Binding a charged helix and its neighbouring loops on a bacterial phage integrase family protein

This site on a bacterial phage integrase family protein offered little hydrophobic surface. A binder had to cover a helix and nearby loops rich in charged and polar groups, and make up for the water it displaced from them.

The target sequence: MKSQVETKLSTRSYTPAQVQRIASAQSERNSLATQIAYCGDLRAHELLTIRSEGEQQPSSHRVWSKERFTGRNGVRYTVTGKGGLVREVLLLKELAAQLEGTRLDEPRQVVDRGVNYTQRYDIGGGRAWSQSFSAASQRELGFSTGAHGLRHSYAQERMEELQRYGMNYDDAKGTVAQEVGHFESDTTEAYLR

The starting design, a helical minibinder of 63 residues: NGGAERAERFRQLRELIAAAIRLIRKYQRQLRASSDPGERARLQRIIRRAMRYVARLRRMLAQ

In silico complex, binder last:
Amino acid sequence: MKSQVETKLSTRSYTPAQVQRIASAQSERNSLATQIAYCGDLRAHELLTIRSEGEQQPSSHRVWSKERFTGRNGVRYTVTGKGGLVREVLLLKELAAQLEGTRLDEPRQVVDRGVNYTQRYDIGGGRAWSQSFSAASQRELGFSTGAHGLRHSYAQERMEELQRYGMNYDDAKGTVAQEVGHFESDTTEAYLR
Amino acid sequence: NGGAERAERFRQLRELIAAAIRLIRKYQRQLRASSDPGERARLQRIIRRAMRYVARLRRMLAQ
Repeated sequence: MKSQVETKLSTRSYTPAQVQRIASAQSERNSLATQIAYCGDLRAHELLTIRSEGEQQPSSHRVWSKERFTGRNGVRYTVTGKGGLVREVLLLKELAAQLEGTRLDEPRQVVDRGVNYTQRYDIGGGRAWSQSFSAASQRELGFSTGAHGLRHSYAQERMEELQRYGMNYDDAKGTVAQEVGHFESDTTEAYLR
Repeated sequence: NGGAERAERFRQLRELIAAAIRLIRKYQRQLRASSDPGERARLQRIIRRAMRYVARLRRMLAQ
């Protein structure tokens, strides 16, 4: 017999069907943001930072694996994470087209959790989007593991895909880490211990 | 090699253009079906921006 608490704690990720149901229950701006966050593994605040190919380069102080996004085709964009790390994310061509349909004529200033962002695409993001996502998840699925559950879904799916392409577990794990932006603090802590 | 890489990029650009055009046509159908002025204005902006994207992609394909 399983407990409801244990079941909730063990089901952090969303299936593709669940993500689709959640997105379909949101406004168009937030629905697109959900699909983008899922597809490219973006945090809530990173949705406010998206730049097109050529507008911004990934952080030059990092050596980026050429194995990133193996098995997927799409359009590269950049996002800026905590600490200022600029990383590439990959959006499927249909999502990239939808995103470009939201590109603002003039960039907009948005404050989220006390931080000012210059937003170039008119999509949802930040705390307001996270709240919309959780509410839609609760309505459609009867539960929510929050927007961070999308990142668990991304990592699990990418690990499976990379290994299907012949990458061993450790190499796949290292590749996914770069795709999700895990670098400086985790690496530094590991070496300091 | 550079020839194979260039051919693959052209294929990817053409697929992207096709996807963007399908999306434009979807929004054009929504626009024709809408009588709400706010919604119509929003759809017109989206279509205009998506058409700019197609134009940019076509310029990249021509290089």

All structures and binding changes described here were computed, and none was confirmed by measurement. Each step was made on the baseline, meaning the best design up to that point.

The first step was Arg49Leu + Arg52Gln, and its predicted binding was much weaker than that of the baseline. Both arginines, on the binder's second helix, had formed salt bridges with target Asp105. Arg49 had also lain against target Gly101 and Arg103, hydrogen bonding to the latter's backbone. The variant could not be placed reliably on the target, and neither edit could be blamed alone.

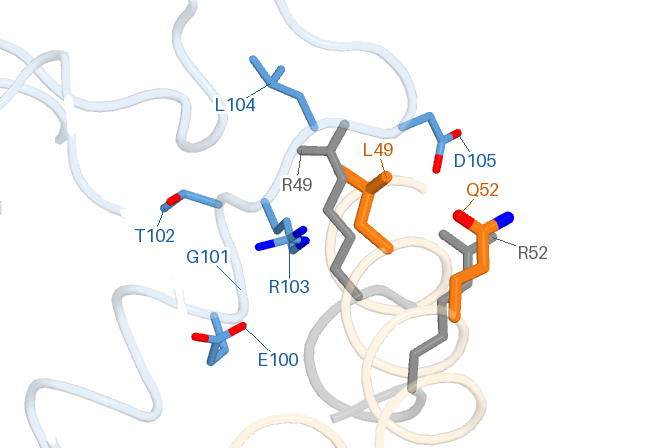
Arg49Leu + Arg52Gln near target Gly101, Arg103 and Asp105, with old side chains in gray, new ones in orange and target residues in blue. Dashes in these pictures mark polar contacts in a single prediction; only those that persist from model to model count as bonds in the text.

Engineered into the baseline, Ile46Leu sharply loosened modelled binding. The isoleucine, on the second helix, had rested on target Gly101, whereas leucine only grazed target Glu28. Binder Arg49 also lost its packing and backbone hydrogen bond with target Arg103, so leucine's different branching may have disturbed its neighbour.

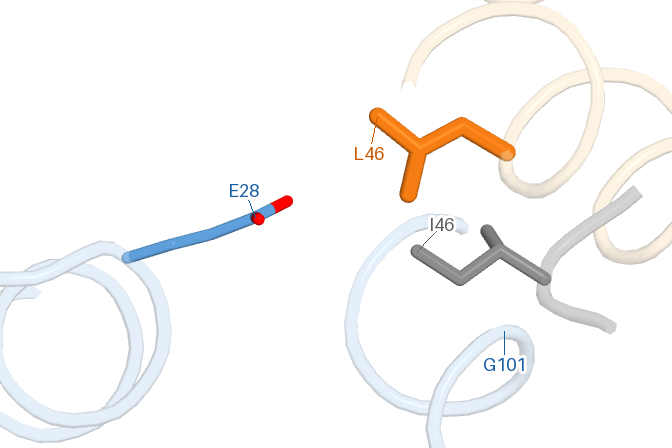
Ile46Leu with target Glu28 and Gly101.

Taken together, Leu16Phe + Tyr53Leu were predicted to disfavor binding heavily. Leu16, on the binder's first helix, had touched target Val75 and Lys93, while Tyr53, on the second, had covered target Ala97 and Glu100. No dependable bound arrangement emerged. Crowding by phenylalanine and loss of the tyrosine ring were both plausible causes.

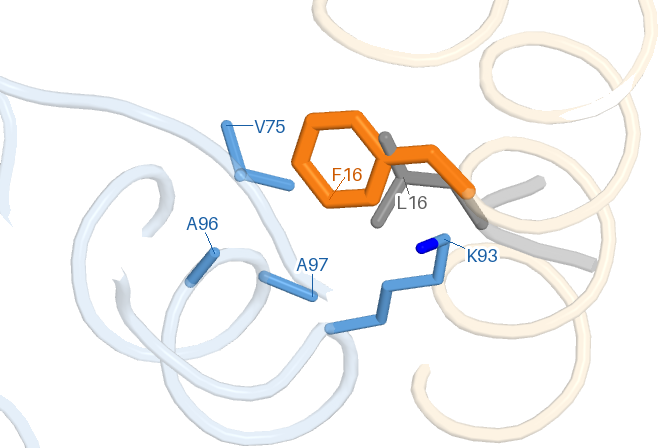
Leu16Phe with target Val75, Lys93, Ala96 and Ala97.

For Arg22Lys + Ala50Leu, computed binding was stronger than that of the baseline. On the first helix, Arg22 had made a salt bridge with target Glu94, while lysine found no lasting partner. On the second, Ala50 had hardly reached target Gly101, but leucine settled against it, although binder Tyr53 lost contact with target Ala97. Glycine leaves room on a helix surface that a larger hydrophobic group can fill, which may explain the gain, but the edits were never separated. Both were carried forward.

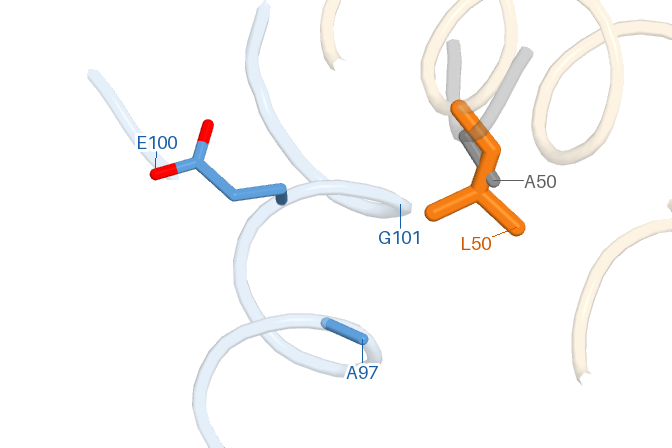
Ala50Leu with target Ala97, Glu100 and Gly101.

Built into this new baseline, Glu15Gln + Gln44Arg roughly preserved predicted binding. On the first helix, Glu15's salt bridge with target Lys93 gave way to simple packing, while position 44, on the second, had no steady contact before or after. A new salt bridge from binder Arg9 to target Glu53 may have compensated. The pair was not kept.

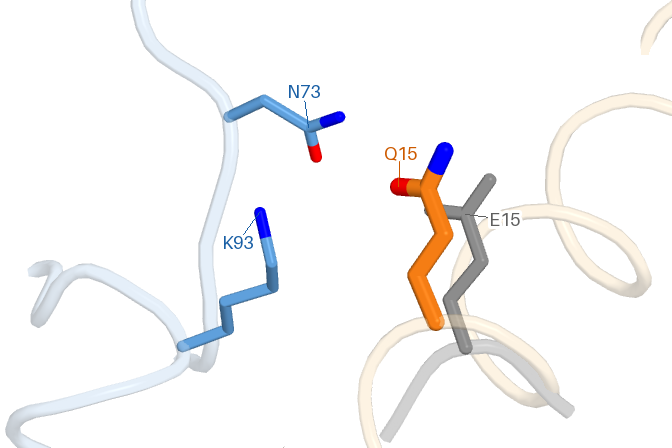
Glu15Gln with target Asn73 and Lys93.

On its own, Arg49Asp strongly disfavored binding in the prediction. Arginine had stretched along target Gly101, Thr102 and Arg103 and donated a hydrogen bond to the Arg103 backbone. The short aspartate kept only the Gly101 contact and put a negative charge near target Asp105. Lost reach and repulsion probably outweighed the new packing of binder Leu50 and Tyr53 against target Ala97.

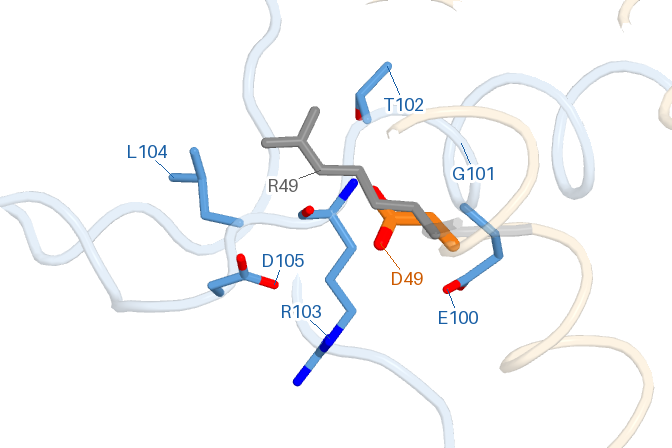
Arg49Asp with the target stretch from Glu100 to Asp105.

The Arg42Tyr + Arg49Tyr variant was expected to bind far more weakly than the baseline. Arg42, on the second helix, had paired with target Glu28, and Arg49 had held the backbone of target Arg103. With two neutral rings replacing flexible cations, the binder had no trustworthy placement, and each edit's share remained unknown.

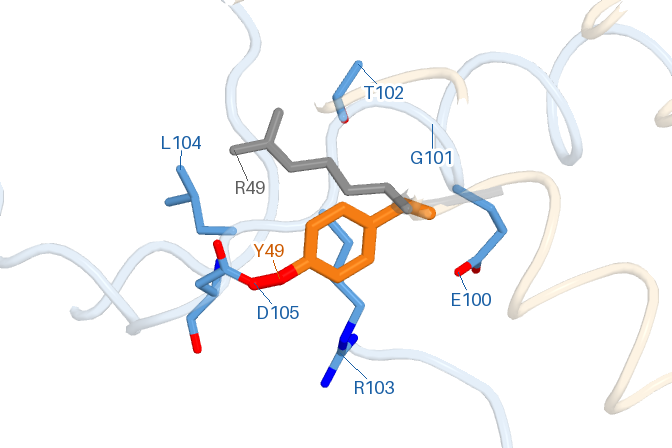
Arg49Tyr with target Gly101, Thr102, Arg103 and Asp105.

Introduced into the baseline, Arg49Glu + Arg56Ser greatly loosened computed binding. Glutamate, like aspartate, touched target Gly101, lost the backbone hydrogen bond and sat near the like charge of target Asp105. Further along the second helix, serine gave up Arg56's salt bridge to target Glu100, though it also removed a positive charge close to target Arg103. The binder shifted on the target, and either edit could have contributed.

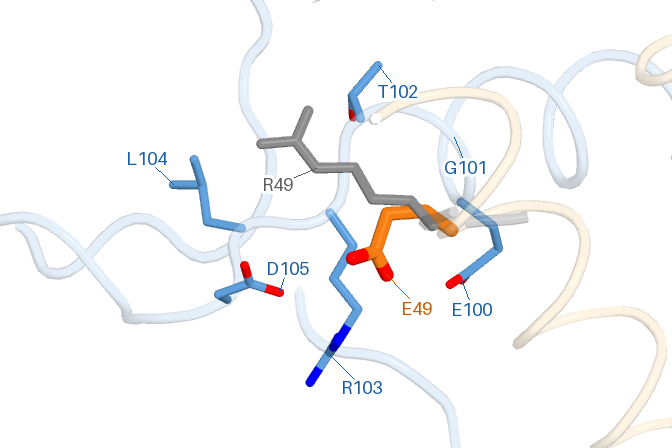
Arg49Glu with target Glu100, Gly101, Arg103 and Asp105.

Taken alone, Leu16Ala was predicted to favor binding. Leucine had pressed against target Val75 and Lys93, which alanine only brushed. Elsewhere, binder Arg9 gained a salt bridge to target Glu53, binder Gln12 met target Asn73, and binder Arg49 added a hydrogen bond to the backbone of target Gly101. The smaller side chain may have let the binder seat more closely. This edit joined the baseline.

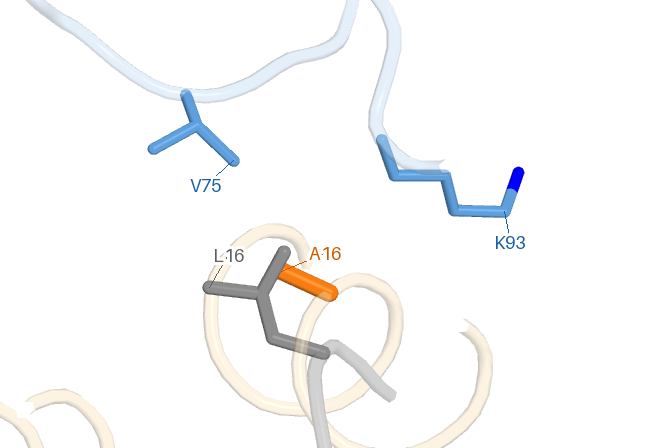
Leu16Ala with target Val75 and Lys93.

With Gln12Asp, modelled binding was on par with that of the baseline. The glutamine, on the first helix, had lain against target Asn73 and hydrogen bonded to both it and the backbone of target Gly74. Aspartate retained only the packing, suggesting that those bonds were worth little more than bonds to water. Glutamine stayed.

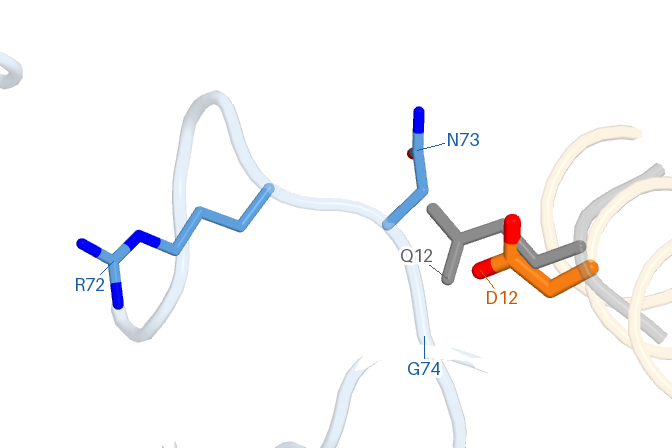
Gln12Asp with target Arg72, Asn73 and Gly74.

Placed in the baseline, Tyr53Asn weakened predicted binding by a wide margin. Tyrosine had spanned target Ala97 and Glu100, but asparagine reached only Glu100, and binder Leu50 lost its hold on Ala97 too. A small polar group apparently could not replace a broad ring over this nonpolar spot.

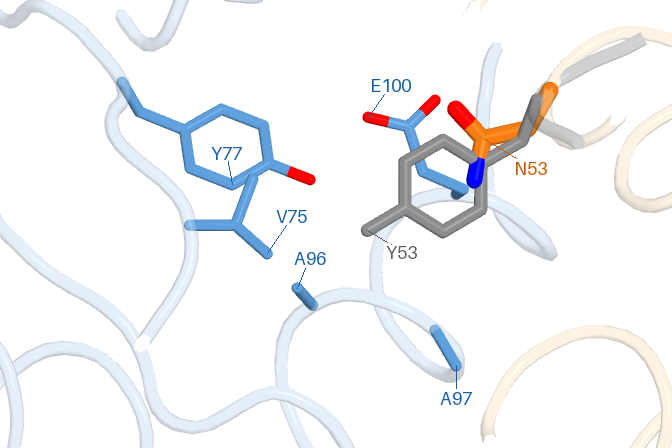
Tyr53Asn with target Val75, Tyr77, Ala97 and Glu100.

By itself, Ala19Arg was computed to disfavor binding severely. The alanine, on the first helix, had sat against target Lys93. Arginine kept that contact and added a salt bridge to target Glu94, but binder Gln12 and Tyr53 lost their packing against target Asn73 and Ala97, respectively. The extra bulk probably cost more in overall fit than the charge pair returned.

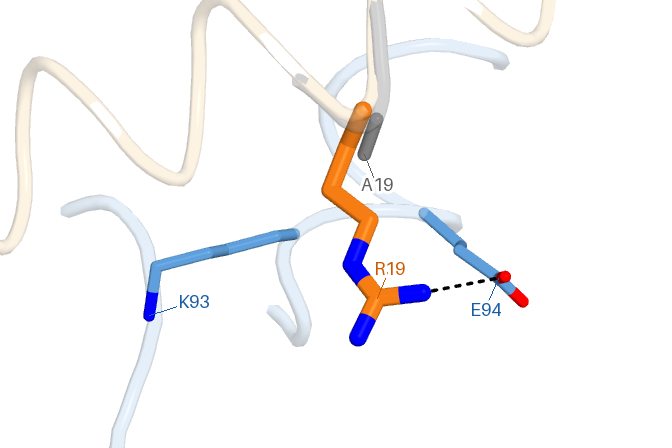
Ala19Arg with target Lys93 and Glu94.

For Gln12Glu, expected binding was about level with that of the baseline. Glutamate lacks glutamine's amide donor, and it lost the hydrogen bonds, merely skimming target Arg72, Asn73 and Gly74. Those bonds again seemed dispensable, and the baseline was unchanged.

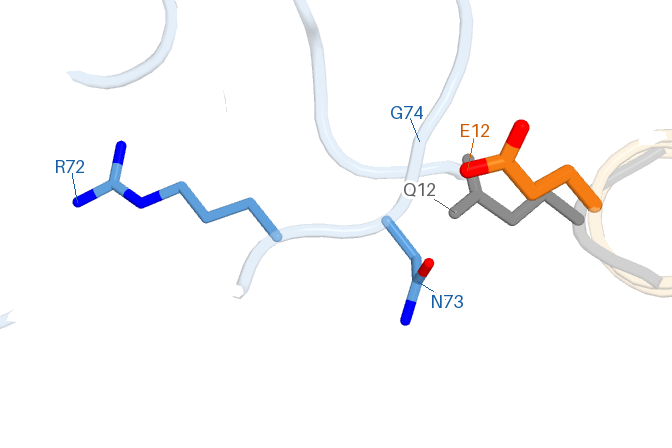
Gln12Glu with target Arg72, Asn73 and Gly74.

Engineered into the baseline, Ile46Ser left predicted binding about the same. Isoleucine by now only grazed target Gly101. Serine hydrogen bonded to that residue's backbone, while binder Arg49 lost its own bond there and binder Tyr53 slipped off target Ala97. This looked like an even trade and was not adopted. Leucine's earlier penalty may have reflected its particular shape, though it was tried on a different baseline.

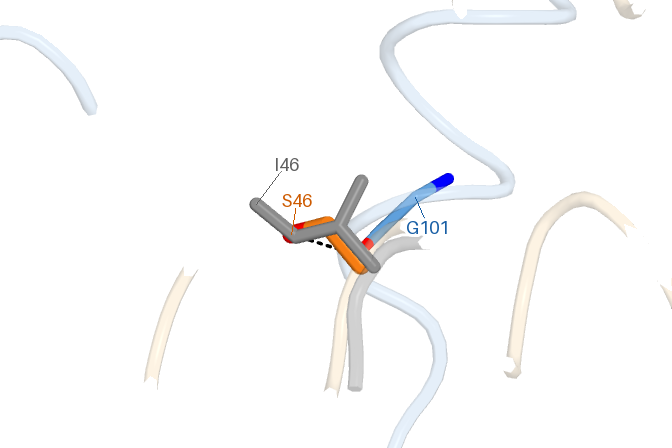
Ile46Ser with target Gly101.

Taken on its own, Arg49Lys appeared neutral for modelled binding. Lysine lost the contact with target Thr102 and the hydrogen bond to target Gly101, but still lay along Gly101 and Arg103 and bonded to the Arg103 backbone. A long, positively charged donor seemed sufficient. Arginine was retained.

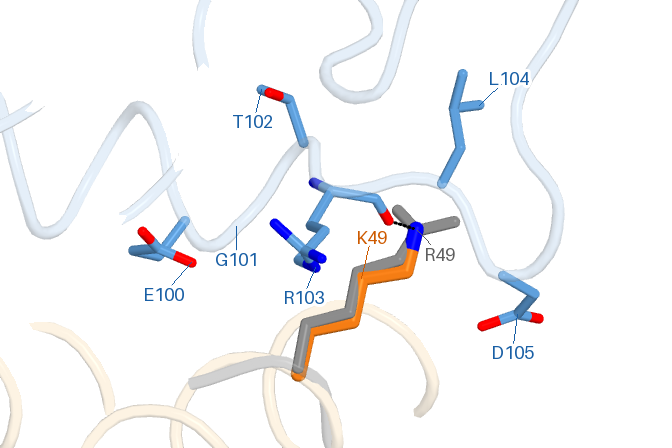
Arg49Lys with target Gly101, Thr102, Arg103 and Asp105.

The best design overall carried Leu16Ala + Arg22Lys + Ala50Leu. It was predicted to bind far better than the start, with a confidently modelled interface.

Its sequence: NGGAERAERFRQLREAIAAAIKLIRKYQRQLRASSDPGERARLQRIIRRLMRYVARLRRMLAQ

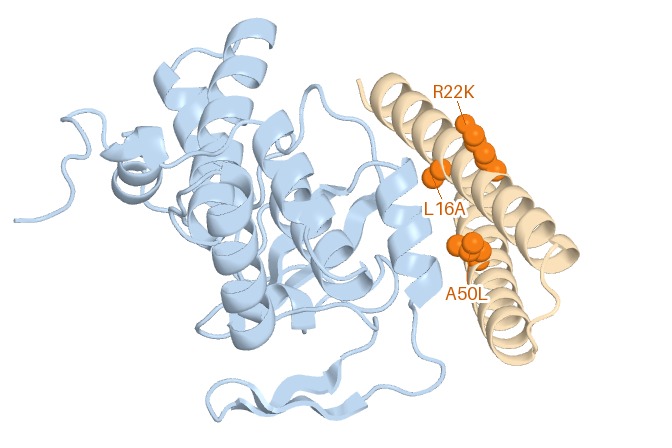
The whole final complex, with the target in pale blue, the binder in pale orange and side chains that differ from the start as orange spheres.

The predictions favored a binder whose second helix covered the target from Ala97 to Arg103. That meant arginine or lysine at binder position 49 to reach the target backbone, and tyrosine at 53 over target Ala97 and Glu100. Leucine at 50, against target Gly101, probably helped, though it was only introduced alongside Lys22. Binder Arg52 and Arg56 supplied salt bridges to target Asp105 and Glu100, but neither was edited alone. On the first helix, the predictions preferred alanine at 16 and 19, facing target Lys93, while the unedited Leu23 covered target Ala97 and Gln98. Binder positions 12, 15 and 44 tolerated the polar swaps tried. The things to avoid were an acid at 49, a small polar residue at 53, leucine at 46, and bulk at 19, even when it brought a new salt bridge.